Researcher: The target is a BspA family leucine-rich repeat surface protein from an unclassified Campylobacter.

Target sequence: MNTWDTGNVHDMSAMFYDCYSLNKKILFDTKNVKTMRNMFVDCRSFNQKLSFNTKNVEDFSGMFSGCKSLNQTFDFDMSSAKK

Starting binder: SSRRQRLAKLLPELIERKRQEAVAVLKRAGQPGNDEVIQAVVSFAKLRVRARRDGDSRDADRKKSSLEEIIENNPGLSELLQVIEEIDRRVDAV

Structure prediction before any mutation:
């Protein structure tokens, strides 16, 4: 699956908000992302592991709110988190 | 008819039309079947309708800015900006 070139993206807020049927691995390069606020809100079918580089992410608020099918453990680096 | 009713009637048609336009853009860019892009466009349509309906555009504005940043980093996808802007225009007309 082709993905967008995201290496220079800083803001992934709400990227998949209300994507009810999304259930595919997301392979974005997130090294420069500062916020993932609400990134997967109400992704009701989503149950995939994520391998995001979160070293620079400061805001994780609501990232998986409403992900009713999600049953994964995430080892996100939270060292920059402010929310 | 009320704006809320007109938005509810618009949304399924908007989603299907803009989904098809995004599929066509991806095909021209050599990326057929990039479902992540298609779902991000559909998500924007839903958020934009919600913003118009409810008077709170914060999530829709953030989503639009994120999409614009991604499109800027992917020159082969520049036509998606027109898809995003047409969503704004169609919703604002209601």
């Amino acid at each position: 699956m082709n993905t967008w070139d995201t290496g220079n993206v800083h803001d992934m807020s709400a990227m998949f908000y209300d994507c009810y049927s999304l259930n595919k691995k997301i392979l974005f390069d997130t090294k420069n992302v500062k916020t993932m606020r609400n990134m997967f809100v109400d992704c009701r079918s989503f149950n995939q592991k994520l391998s995001f580089n979160t070293k620079n992410v400061e805001d994780f608020s609501g990232m998986f709110s409403g992900c009713k099918s999600l049953n994964q453990t995430f080892d996100f680096d939270m060292s920059s988190a402010k929310k | 008819s009320s704006r809320r009713q007109r938005l509810a009637k618009l949304l399924p048609e908007l989603i299907e039309r803009k989904r098809q336009e995004a599929v066509a853009v991806l095909k021209r860019a050599g990326q057929p079947g990039n479902d992540e892009v298609i779902q991000a466009v559909v998500s924007f349509a839903k958020l934009r309708v919600r913003a118009r309906r409810d008077g709170d555009s914060r999530d829709a504005d953030r989503k639009k800015s994120s999409l614009e940043e991604i499109i800027e980093n992917n020159p082969g996808l520049s036509e998606l900006l027109q898809v995003i802007e047409e969503i704004d225009r169609r919703v604002d007309a209601v």

Modeller: All the structures and outcomes here are computed rather than measured, so they are plausible but unconfirmed.

Researcher: What does L47F do in the binder's helix 2?

Modeller: Predicted affinity is about the same, so the starting design remains the template, our best so far. Leucine rests against target Y17, and phenylalanine also reaches target A14. Nearby, binder K46 gains a salt bridge to target D18 while binder R50 loses its hydrogen bond to Y17, so gains and losses may cancel.

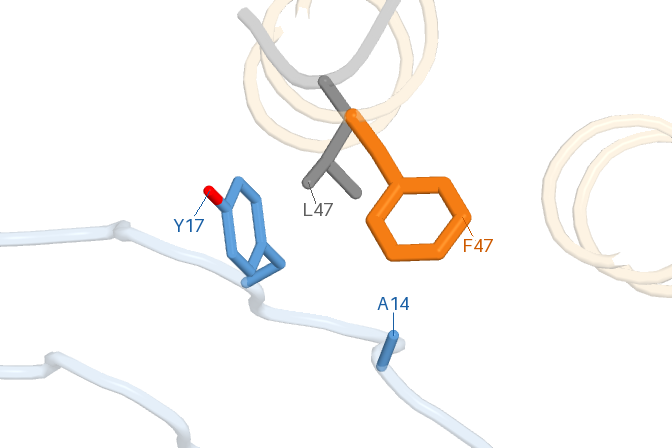
L47F beside target A14 and Y17, with the old side chain gray, the new one orange and target residues blue. In every panel, a dashed line is a polar contact in that particular model; the description keeps to bonds found in a majority of the models.

Researcher: And I70L, in helix 3?

Modeller: Predicted affinity holds steady, and the template keeps isoleucine. Both isomers lie against target W4, V9 and M15, with leucine adding T6. This hydrophobic patch seems to accept either shape.

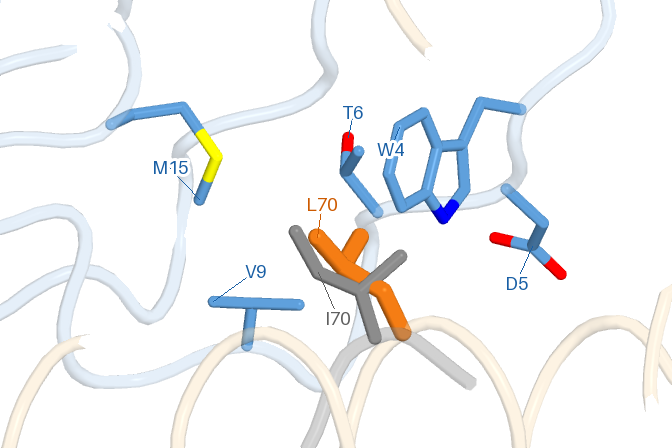
I70L with target W4, T6, V9 and M15.

Researcher: What about L47E?

Modeller: Predicted affinity falls sharply. The variant cannot be placed reliably on the target, so its contacts are unknown. A carboxylate is probably a poor substitute for leucine's hydrocarbon against the ring of target Y17.

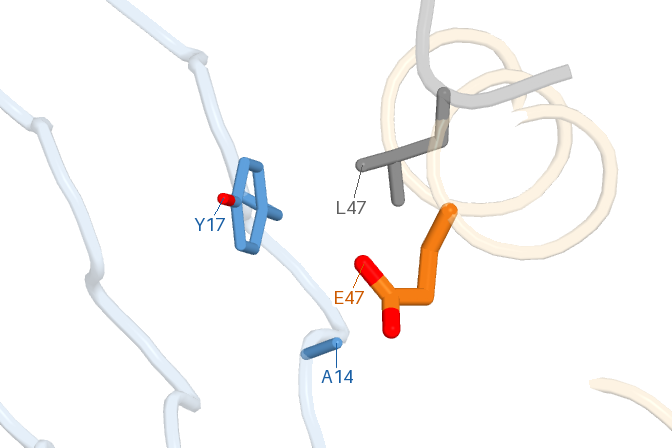
L47E near target A14 and Y17.

Researcher: How does Q39E, in helix 2, fare?

Modeller: Predicted affinity rises, and this variant becomes the template. Glutamine leaned on target L22, whereas glutamate only grazes F16, C19 and L22, which hardly explains the gain. The benefit may be indirect, since salt bridges appear from binder K46 to target D18 and from binder R62 to target D11.

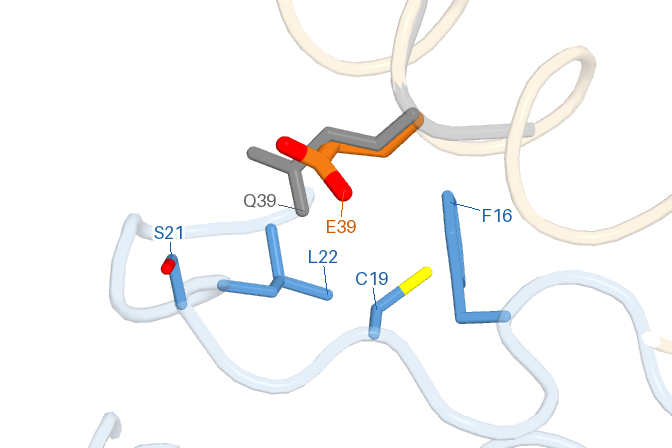
Q39E with target F16, C19 and L22.

Researcher: Suppose V37L in helix 2 comes together with I70T.

Modeller: Predicted affinity is much lower. Binder position 37 touches target W4 either way, but threonine at 70 keeps only W4, giving up target V9 and M15. A smaller, polar residue on that hydrophobic patch is the likelier cause, though neither swap is seen alone.

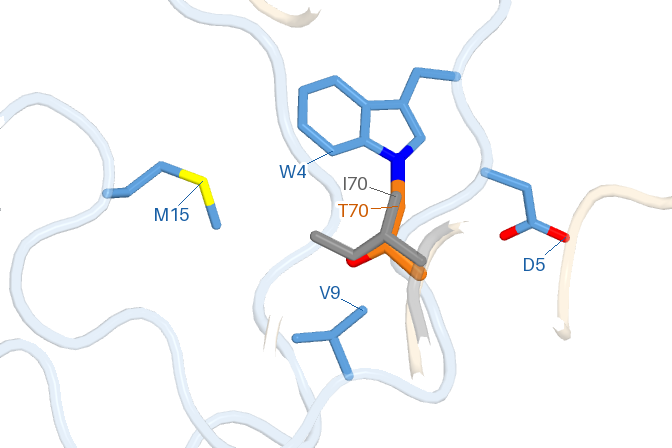
I70T with target W4, V9 and M15.

Researcher: What does L47F do now that the template carries E39?

Modeller: Predicted affinity falls steeply, and no dependable bound arrangement emerges to show what replaces leucine's contact with target Y17. The same swap was neutral alongside binder Q39, so tolerance in one background need not carry into another.

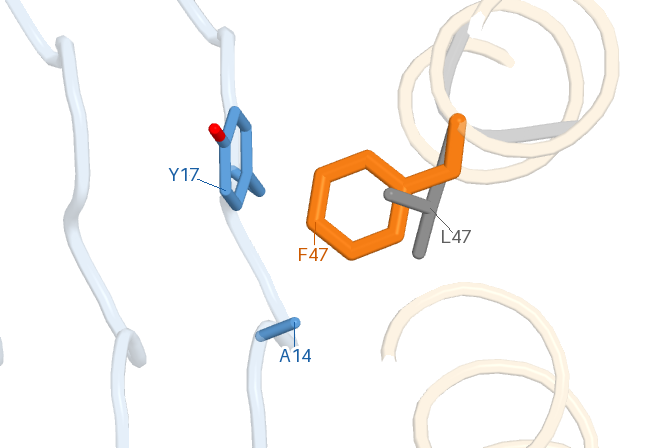
L47F beside target A14 and Y17.

Researcher: And L47N paired with D59S, in helix 3?

Modeller: This variant has far lower predicted affinity, and its placement is uncertain. In the template, binder L47 meets target Y17, while binder D59 only skims target R37 and N38. Losing leucine's nonpolar contact would fit the L47E result, but D59S may contribute.

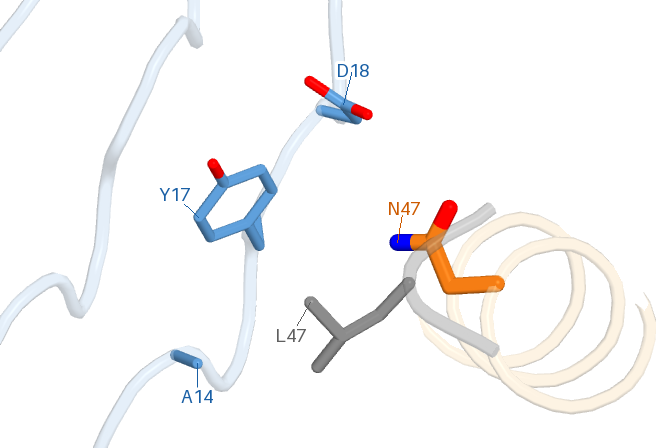
L47N with target A14, Y17 and D18.

Researcher: What happens with Q31E, in the loop before helix 2?

Modeller: Predicted affinity falls. Glutamine has no lasting contact in this template, and glutamate gains a hydrogen bond to target T3. However, the salt bridges to target D18 and D11 disappear, which may outweigh the new bond.

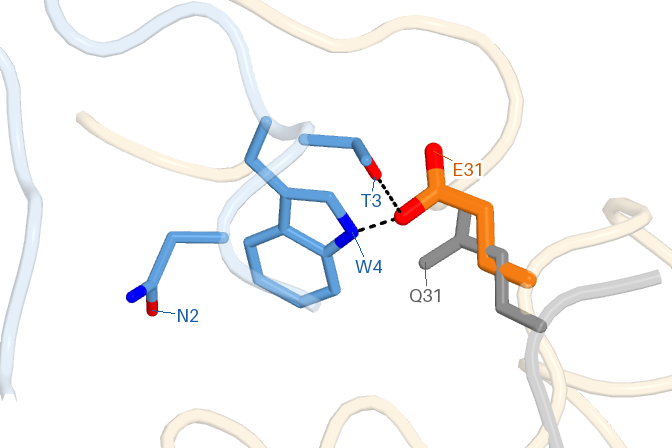
Q31E with target N2, T3 and W4.

Researcher: How about E36P, at the start of helix 2?

Modeller: Predicted affinity rises greatly, and P36 joins E39 in the template. Glutamate lay against target F16 and F28 and formed a salt bridge with K24. Proline sits against target F16 and I26, while in the preceding binder loop Q31 and D35 engage target W4 and N34 meets target K24. Proline often suits a helix's first turn, and its rigid ring may settle this loop while offering a nonpolar surface.

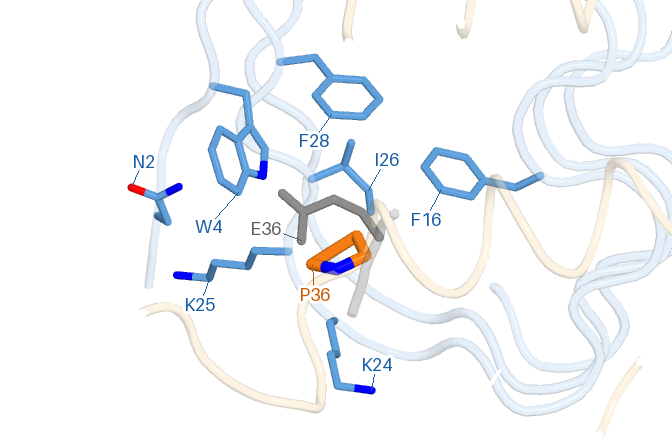
E36P with target W4, F16, K24, I26 and F28.

Researcher: What if that position takes the swap P36L?

Modeller: Predicted affinity is lower, so proline stays. Leucine covers target F16 and I26 and adds F28, but binder L26 and Q31 leave target W4, and binder N34 leaves target K24. That suggests proline's effect on the backbone matters more than extra hydrophobic bulk.

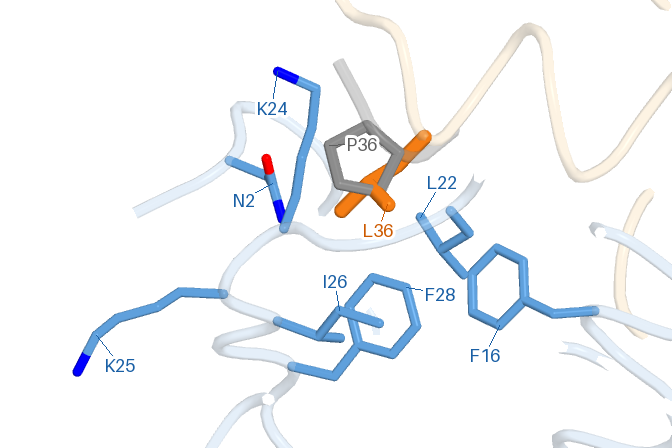
P36L with target F16, K24, I26 and F28.

Researcher: What does E69H do in helix 3?

Modeller: There is a large fall in predicted affinity. Glutamate only brushes target N8, V9 and H10, whereas histidine hydrogen bonds to the N8 backbone and rests on V9. Those local contacts don't explain the fall. Farther away, binder L26, Q31 and N34 again lose their hold on target W4 and K24, so the binder may sit differently.

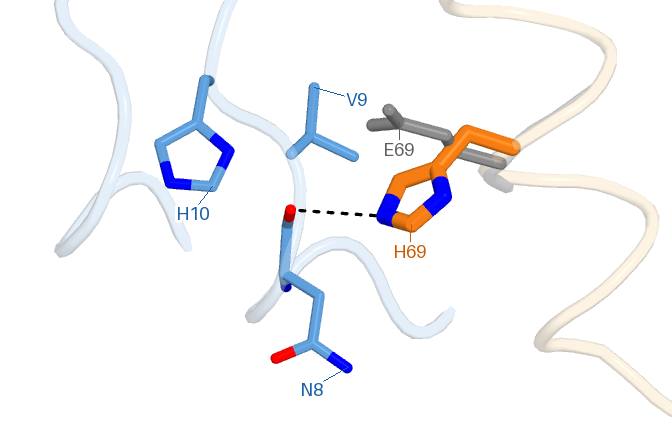
E69H with target N8, V9 and H10.

Researcher: And Q31F in the loop, combined with R62S in helix 3?

Modeller: Predicted affinity is higher, and both swaps enter the template. Glutamine hydrogen bonded to target N2 and touched W4, while phenylalanine spreads across N2, T3 and W4. Serine gives up arginine's salt bridge to target D11 and scarcely reaches S13 and A14. The backbone of binder A29 also gains a hydrogen bond to target N2. The ring's broad coverage could be the benefit, but the credit belongs to the pair.

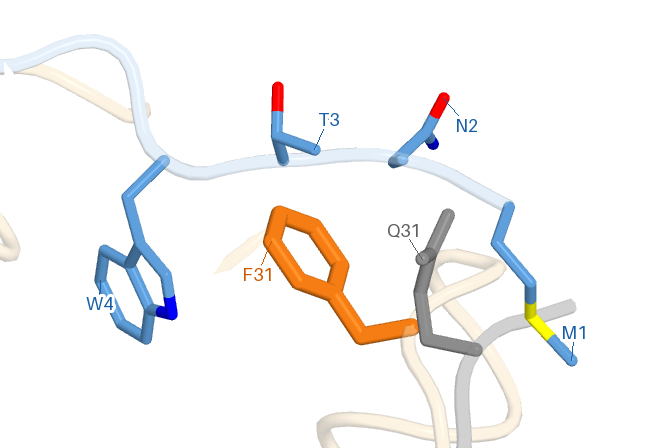
Q31F with target M1, N2, T3 and W4.

Researcher: What about A29S, in helix 1?

Modeller: Predicted affinity is essentially unchanged, and alanine stays. Its backbone hydrogen bond to target N2 is lost, and serine finds no stable partner, so that bond probably contributes little.

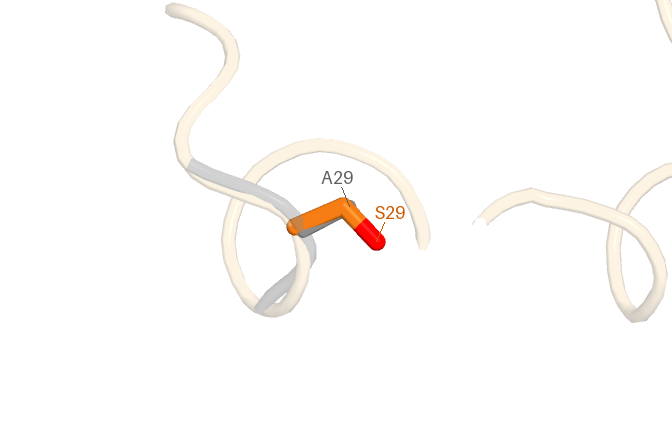
A29S, with no target residue near enough to be drawn.

Researcher: How does F31Q fare alongside N73R, in helix 3?

Modeller: Predicted affinity falls. Glutamine keeps target W4 but lets go of N2 and T3. At binder position 73, asparagine's faint contact with target D5, N8 and V9 gives way to arginine lying along D5 and N8, with a salt bridge to D5. The result fits a useful role for binder F31, although arginine could carry its own cost.

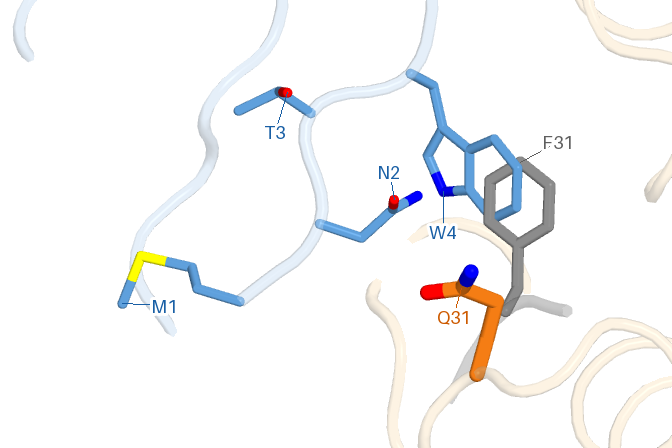
F31Q with target M1, N2, T3 and W4.

Researcher: Take D59W with L77V, in the loop after helix 3.

Modeller: Predicted affinity stays about level, so neither is carried forward. Tryptophan trades aspartate's hydrogen bond to target Y17 for wider contact across Y17, R37 and N38. Valine touches target W4 as leucine did. Both positions may be tolerant, or the swaps may offset each other.

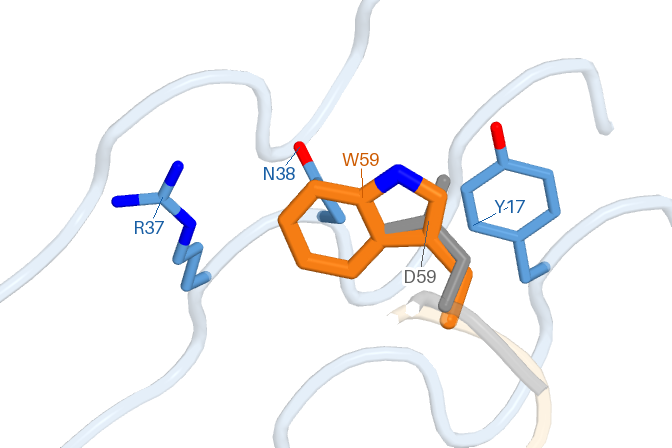
D59W with target Y17, R37 and N38.

Researcher: What comes of S62I?

Modeller: Much lower predicted affinity. Serine sat lightly by target S13 and A14, whereas isoleucine presses against D11, and binder A29 and F31 lose target N2. Arginine was accommodated here earlier, so size alone is an unlikely cause. A branched, nonpolar group beside the target's carboxylate seems the more plausible problem.

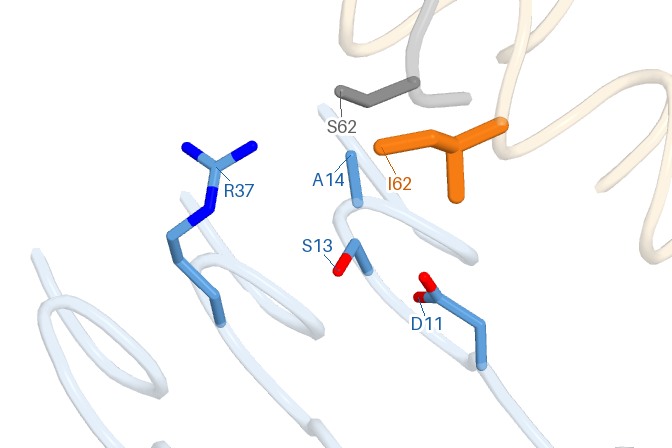
S62I with target D11, S13 and A14.

Researcher: And its neighbour, K63L?

Modeller: Predicted affinity falls a long way. Lysine runs along target A14 and hydrogen bonds to the backbone of M15 and Y17. Leucine touches M15, but its side chain cannot donate hydrogen bonds, so the swap probably removes a polar anchor.

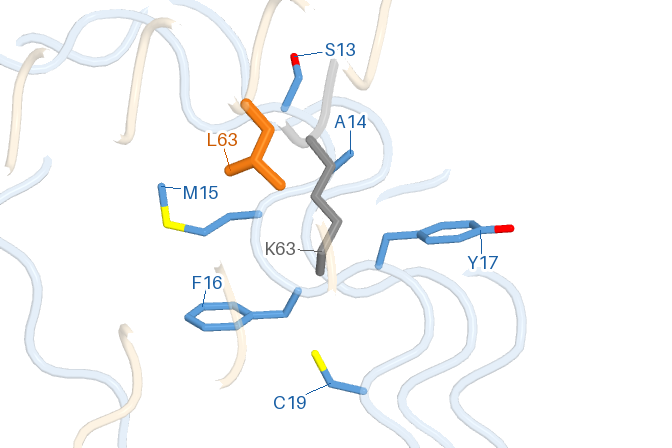
K63L with target A14, M15, F16 and Y17.

Researcher: What about N74D, in the loop after helix 3?

Modeller: Predicted affinity is far lower, and the variant has no trustworthy position on the target. Asparagine nestles against target W4 and D5 and hydrogen bonds to the D5 backbone. Aspartate is similar in shape, but it lacks the amide donor and would bring negative charge beside D5, either of which could account for the loss.

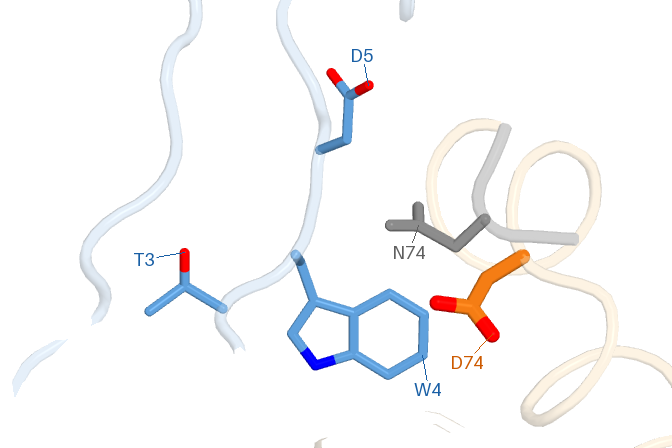
N74D laid onto the earlier design's pose, with target T3, W4 and D5.

Researcher: Which design is best overall?

Modeller: The template carrying Q31F, E36P, Q39E and R62S. Its predicted affinity is much higher than the starting design's, and its interface is modelled with confidence.

Final binder: SSRRQRLAKLLPELIERKRQEAVAVLKRAGFPGNDPVIEAVVSFAKLRVRARRDGDSRDADSKKSSLEEIIENNPGLSELLQVIEEIDRRVDAV

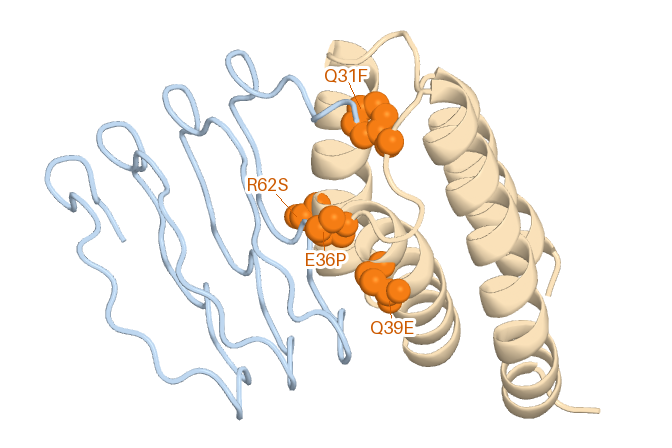
The whole final complex, with the target pale blue, the binder pale orange and side chains that differ from the start as orange spheres.

Researcher: So what does this target want from a binder?

Modeller: The predictions favor a largely nonpolar cradle for target W4, built from binder F31, V37, I70, I71, L77 and L80. Position 70 also reaches target M15 and takes isoleucine or leucine. Proline is preferred at binder 36, against target F16 and I26, and leucine is the dependable choice at binder 47, against target Y17.

Around these, they favor hydrogen bonds to the target's backbone from binder K63 and N74, along with glutamate at binder 39 and 69, though contacts explain those glutamates poorly. Binder F31 and S62 are supported as a pair.

They argue against acidic residues at binder 31, 47 or 74, isoleucine at 62, leucine at 36 or 63, histidine at 69 and probably small polar residues at 47 or 70. Phenylalanine at 47 is risky. Judge each swap across the whole interface, because a new local contact often comes with losses elsewhere and lower predicted affinity.